The target is acylphosphatase from Weissella.

Target sequence: MTIQAIQVQVTGRVQGVGFRYFVKLEAKRLGLVGSATNQADGSVLALAQGEETVLADFIDFLTHRQPAPYGRVDAVQQKIVAVNPQLTRFETH

Starting nanobody, numbered sequentially along the chain: QVQLQESGGGLVQAGGSLKLSCTASGLTNEVYNMGWFRQIARKKREFVASISALSGRTNYLDSVKGRFIISRDDAKNTLYLQMNSLKPEDTAVYYCAAPRSLRLSTREEDYDYWGQGTQVTVSS

All structures and binding effects described here are computed predictions, not measurements.

Problem (trial 1). If S55V+R57E goes into the starting binder, the first incumbent, is the complex more or less stable?

Solution. Less stable, by prediction. In the binder's CDR2, Ser55 hydrogen-bonds to the target's helical Glu52, and Arg57 forms a salt bridge with it. The variant cannot be placed reliably. Valine lacks a hydroxyl and glutamate may repel Glu52, so either could be responsible.

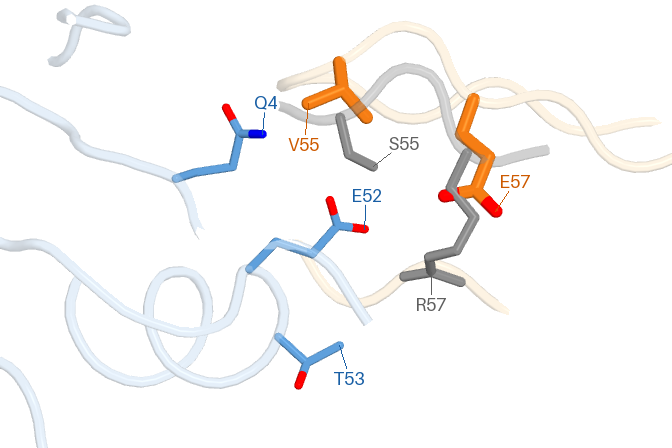
S55V+R57E near target Gln4, Glu52 and Thr53, with old side chains gray, new ones orange and target residues blue. These views use one predicted model apiece and draw its polar contacts as dashes; the description keeps to bonds found in a majority of the models.

Problem (trial 2). Is T28P+N29S+E30I+R57K a tighter or a looser binder than the incumbent?

Solution. Looser, as modelled. The incumbent's CDR1 follows a target strand: Thr28 makes a backbone hydrogen bond to target Gln77, while Asn29 and Glu30 lie against target Gln78 and Lys79. Changing these along with Arg57 leaves no dependable pose, and no single mutation can be blamed.

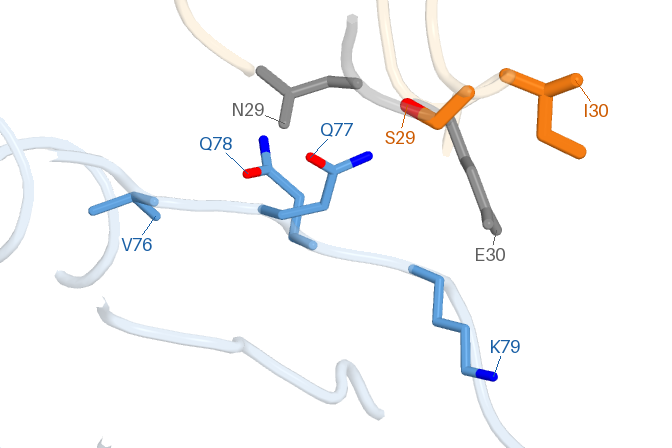
N29S+E30I overlaid on the earlier pose, beside target Val76 to Lys79.

Problem (trial 3). Is S55F worse at binding than the incumbent?

Solution. Yes, it is predicted to be worse. Phenylalanine cannot repeat the hydrogen bond from binder Ser55 to target Glu52, and the variant's placement is uncertain. This position probably suits a small polar side chain.

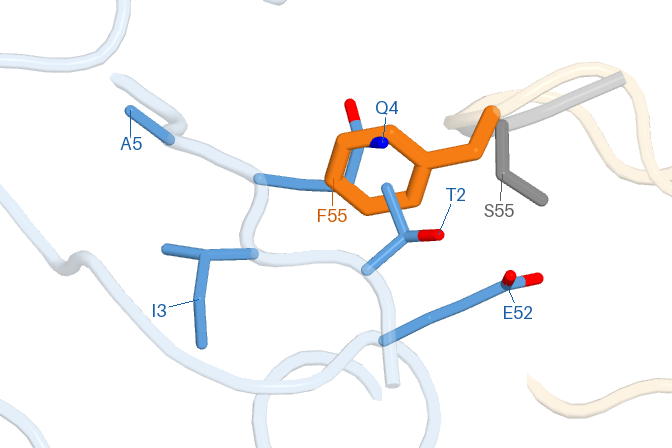
S55F overlaid on the earlier pose, near target Gln4 and Glu52.

Problem (trial 4). Does E30Q+P99A bind any differently from the incumbent?

Solution. Yes, more strongly in the prediction, and it becomes the incumbent. Binder residue 30, now neutral, moves its contact from target Lys79 to Gln77. Residue 99 in CDR3 has no lasting contact before or after. Elsewhere, binder Val31 gains a backbone-to-backbone hydrogen bond with target Gln78 and a contact with Ile80, and the backbone of binder Leu54 bonds to target Gln4. The loops seem better seated along the strands, though either mutation could be the cause.

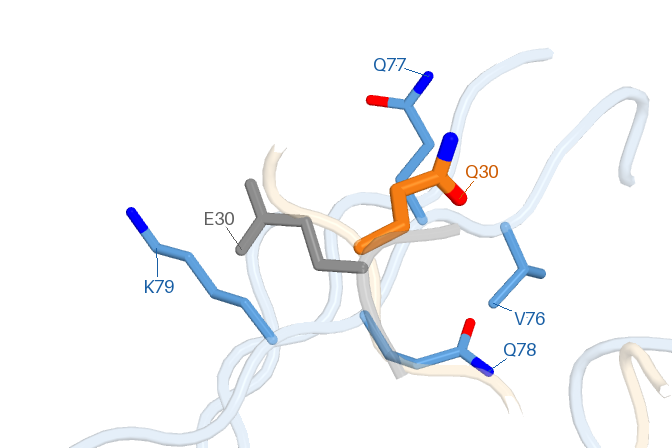
E30Q beside target Val76 to Lys79.

Problem (trial 5). Does L54D+S55K raise binding?

Solution. No, predicted binding falls sharply. Binder Leu54 rests against target Gln4, Glu52 and Ile80, where helix and strands meet. Aspartate would put a charge on this partly greasy spot, next to an acid, while lysine replaces Ser55, a hydrogen-bond partner of Glu52. No convincing pose emerges to separate these effects.

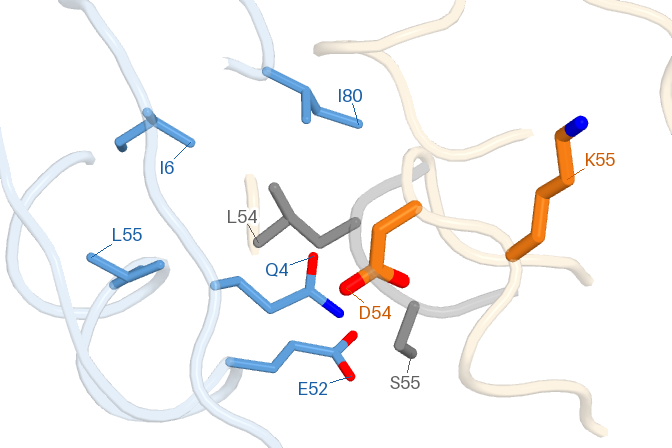
L54D+S55K overlaid on the earlier pose, near target Gln4, Glu52 and Ile80.

Problem (trial 6). With L54F+S55N+R57S+L102R, is the complex more or less stable?

Solution. Much less stable, as computed. Besides reworking the CDR2 contacts around target Glu52, this replaces binder Leu102, which lies on the target helix at Ala56 and Ile59. Arginine seems ill suited to that nonpolar patch, but the variant has no reliable pose and the blame cannot be divided.

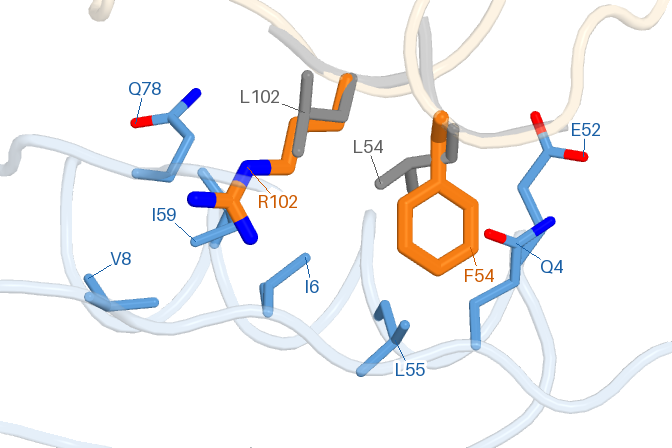
L54F+L102R overlaid on the earlier pose, near target Gln4, Glu52, Leu55 and Ile59.

Problem (trial 7). Does S101Y bind more tightly or more loosely than the incumbent?

Solution. More loosely, by prediction. Binder Ser101 in CDR3 only grazes target Asp60, and with tyrosine the binding position becomes uncertain. So faint a contact does not explain the loss, though the ring may be too bulky for the loop.

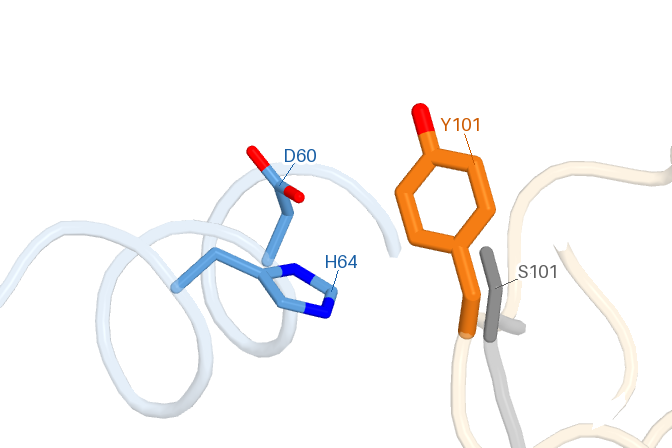
S101Y near target Asp60 and His64.

Problem (trial 8). Is N29D+L54N a poorer binder than the incumbent?

Solution. Yes, it is expected to be poorer, and it lacks a settled pose. Binder Asn29 only brushes target Gln78 and Lys79, whereas Leu54 supplies nonpolar contact with target Ile80. Making residue 54 polar is the likelier cause, but it is not tested alone.

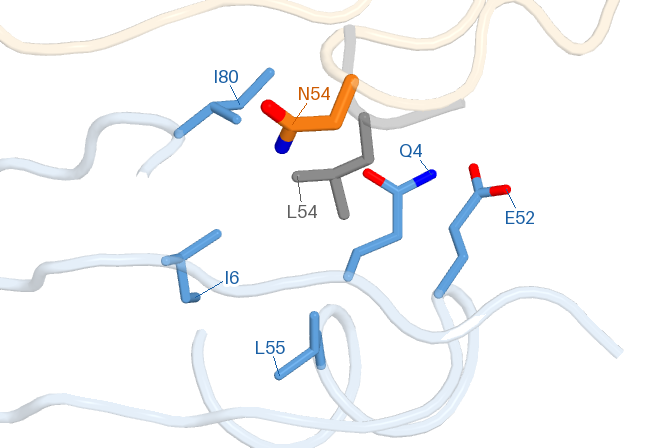
L54N overlaid on the earlier pose, near target Gln4, Glu52 and Ile80.

Problem (trial 9). Does T28P+Q30I+V31R+R57K change how the binder holds the target?

Solution. Yes, the predicted hold is far weaker, with no trustworthy pose. Binder Thr28 has no lasting contact in the incumbent, but Gln30 and Val31 sit along the target strand from Gln77 to Ile80, and Arg57 pairs with target Glu52. A long cation at 31 could crowd the strand or repel target Lys79, although the mutations are not separated here.

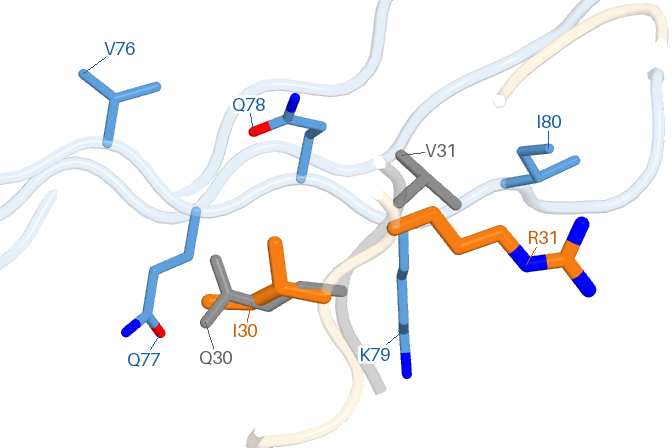
Q30I+V31R beside target Val76 to Ile80.

Problem (trial 10). Does R57K raise binding?

Solution. No, predicted binding is flat, and the incumbent stays. Binder Arg57 forms a salt bridge with target Glu52, while Lys57 keeps no regular contact. The bridge therefore seems dispensable, at least when the positive charge remains, which points to the other mutations in trials 2 and 9.

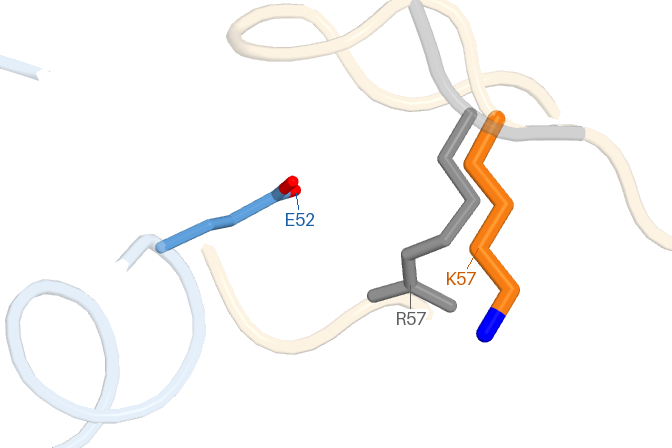
R57K beside target Glu52.

Problem (trial 11). If V31K goes into the binder, is the complex more or less stable?

Solution. Less stable, as modelled, and its geometry is uncertain. Binder Val31 nestles against target Gln78, Lys79 and Ile80, with its backbone bonded to that of Gln78. Lysine is probably too long for such a close approach, and its charge may be unwelcome beside Lys79.

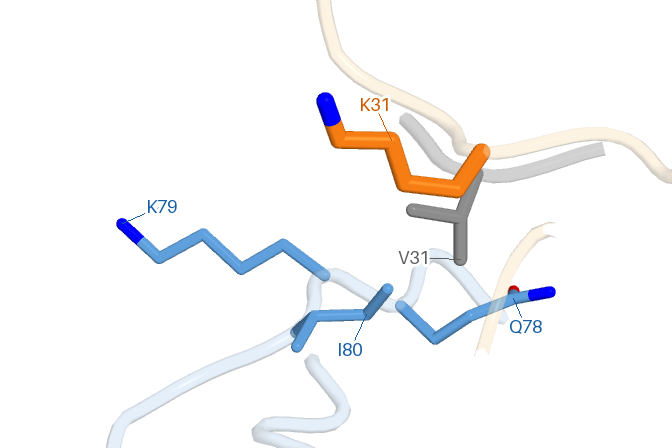
V31K beside target Gln78, Lys79 and Ile80.

Problem (trial 12). Is Q30I+V31R a tighter or a looser binder than the incumbent?

Solution. Far looser, by prediction, with no credible placement. This pair is enough for a loss like that of trial 9. Arginine at 31 plausibly shares lysine's difficulty, and replacing binder Gln30, which touches target Gln77, may add to it.

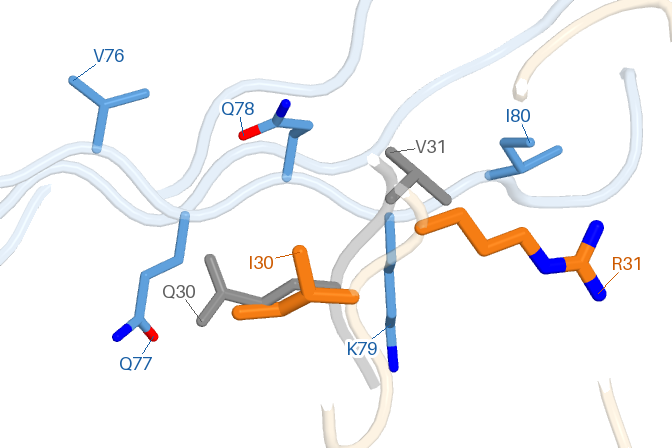
Q30I+V31R next to target Val76 to Ile80.

Problem (trial 13). Is L102M worse at binding than the incumbent?

Solution. Yes, it is computed to be worse. Binder Met102 keeps leucine's contacts with target Ala56 and Ile59 and also reaches Gln78, so the contacts do not explain the decline. Branched leucine may simply fit better than flexible methionine.

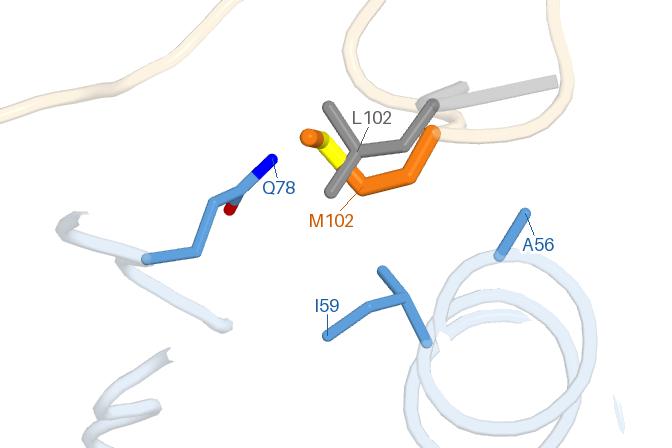
L102M near target Ala56, Ile59 and Gln78.

Problem (trial 14). Does L54F bind any differently from the incumbent?

Solution. Yes, more weakly in the prediction, and without a well-defined pose. Phenylalanine is hydrophobic too, so the space binder Leu54 fills among target Gln4, Glu52 and Ile80 appears to demand a particular shape as well.

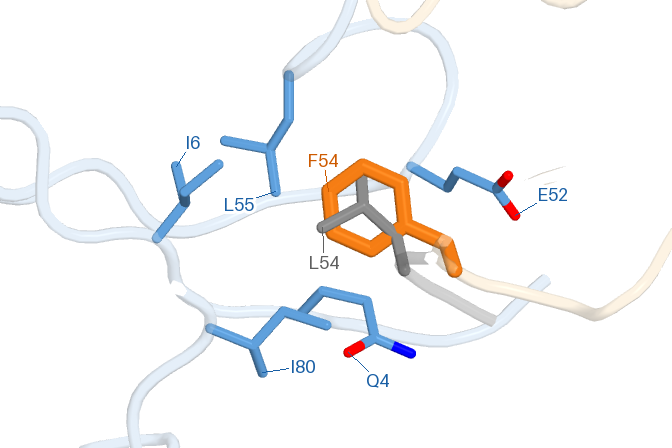
L54F among target Gln4, Ile6, Glu52, Leu55 and Ile80.

Problem (trial 15). Does R100M raise binding?

Solution. It is predicted to, and the variant becomes the incumbent. Binder residue 100 in CDR3 keeps its backbone hydrogen bond to target Gln78, and methionine now also leans against that residue. The added contact from an uncharged side chain may account for the gain.

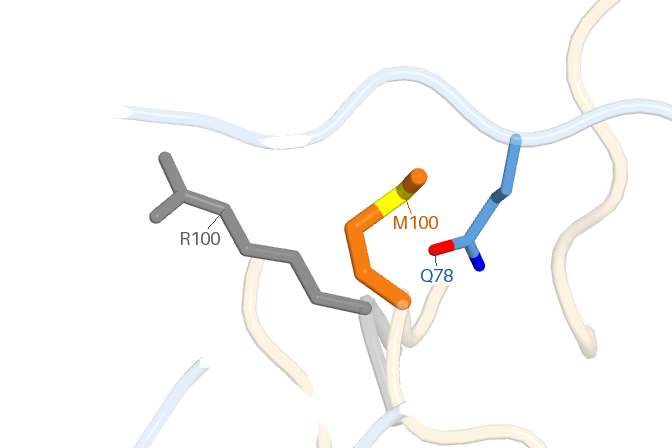
R100M beside target Gln78.

Problem (trial 16). With V31A+M100R+R103Y+E108P, is the complex more or less stable?

Solution. More stable, as computed, so this becomes the incumbent. Binder Ala31 keeps valine's backbone bonds and contacts along the target strand. Restoring Arg100 gives up methionine's extra contact but retains the backbone bond to target Gln78. Binder Arg103 has salt bridges to target Asp57 and Asp60; Tyr103 instead lies across Ala56, Asp57 and Asp60 and hydrogen-bonds to Asp57. Residue 108 has no persistent contact either way. A ring covering the helix is a plausible source of the gain, but no variant isolates it.

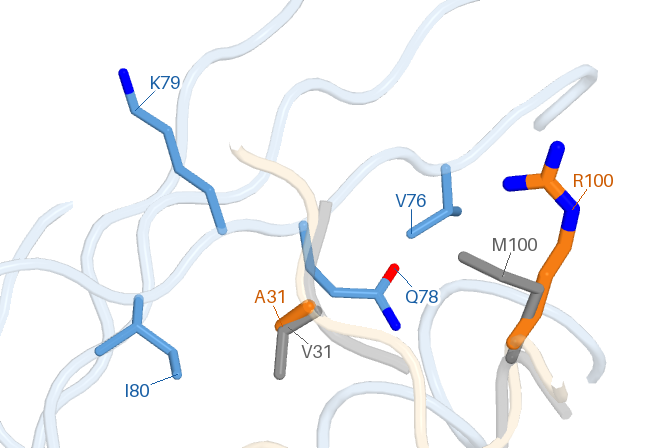
V31A+M100R near target Val76, Gln78, Lys79 and Ile80.

Problem (trial 17). Does N29L+L54M bind more tightly or more loosely than the incumbent?

Solution. Much more loosely, by prediction, and no firm pose is found. Binder Asn29 hardly meets the target, while Leu54 now touches target Leu55 as well as Gln4, Glu52 and Ile80. Methionine may fill that space poorly, though leucine at 29 could also be responsible.

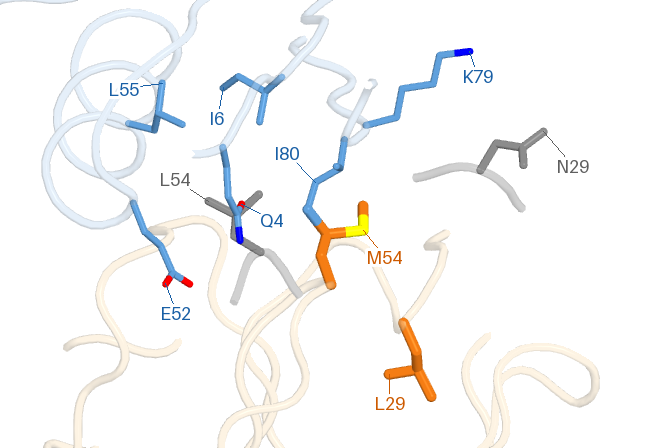
N29L+L54M near target Gln4, Glu52, Leu55, Lys79 and Ile80.

Problem (trial 18). Is A31L+L54N+R57I+R100D a poorer binder than the incumbent?

Solution. Yes, far poorer as modelled, and the pose shifts. Binder Leu31 pairs its backbone with target Ile80 instead of Gln78. Asn54 bonds to target Gln4 and the backbone of Val81 and Val83, Ile57 touches target Thr2, and Asp100 only skims target Ile80. Binder Ser52 and Ser55 lose their bonds to target Glu52, and Leu102 leaves target Ile59 for Leu55. The binder seems to slide along the strand, gaining contacts that do not repay those lost.

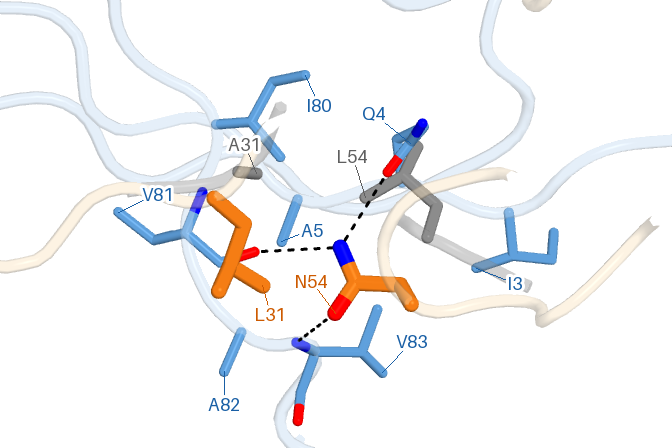
A31L+L54N near target Gln4 and Ile80 to Val83, with the old binder overlaid on the new pose.

The best design comes from trial 16 and carries E30Q+V31A+P99A+R103Y+E108P relative to the start. It is predicted to bind far better than the starting nanobody, with moderate confidence in the modelled interface.

Final sequence: QVQLQESGGGLVQAGGSLKLSCTASGLTNQAYNMGWFRQIARKKREFVASISALSGRTNYLDSVKGRFIISRDDAKNTLYLQMNSLKPEDTAVYYCAAARSLYLSTRPEDYDYWGQGTQVTVSS

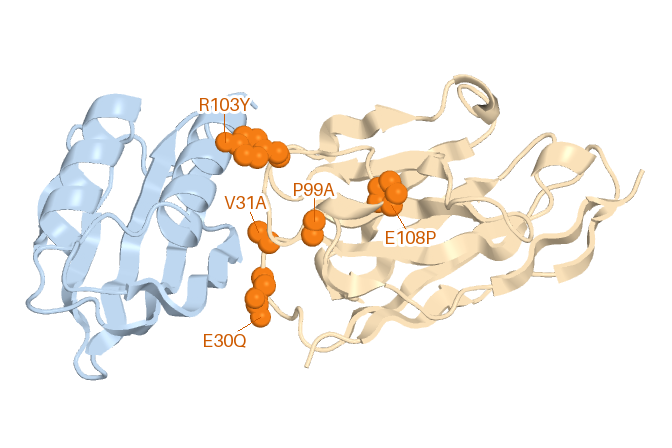
The final complex, with the target pale blue, the binder pale orange and side chains that differ from the start as orange spheres.

The predictions favor a binder that grips both the target strand from Gln77 to Ile80 and the helix from Glu52 to Asp60. Along the strand, they favor glutamine at binder position 30 and a small nonpolar residue, alanine or valine, at 31, whose backbone pairs with target Gln78. Binder residue 100 also bonds to Gln78 through its backbone; methionine helps there in isolation, although the best design has arginine.

Where strands meet helix, the predictions favor leucine at binder position 54, with serines at 52 and 55 to hydrogen-bond to target Glu52 and either arginine or lysine at 57. On the helix, they favor binder Leu102 against target Ala56 and Ile59. Tyrosine at 103 suits the surface around target Asp57, though its benefit, like those of Gln30, Ala31, Ala99 and Pro108, is seen only in combination.

The changes to avoid, on these predictions, are long positive side chains at binder position 31, aromatic rings at 54, 55 or 101, and methionine at 102. Every variant that replaces Leu54 or Ser55 is predicted to bind more weakly.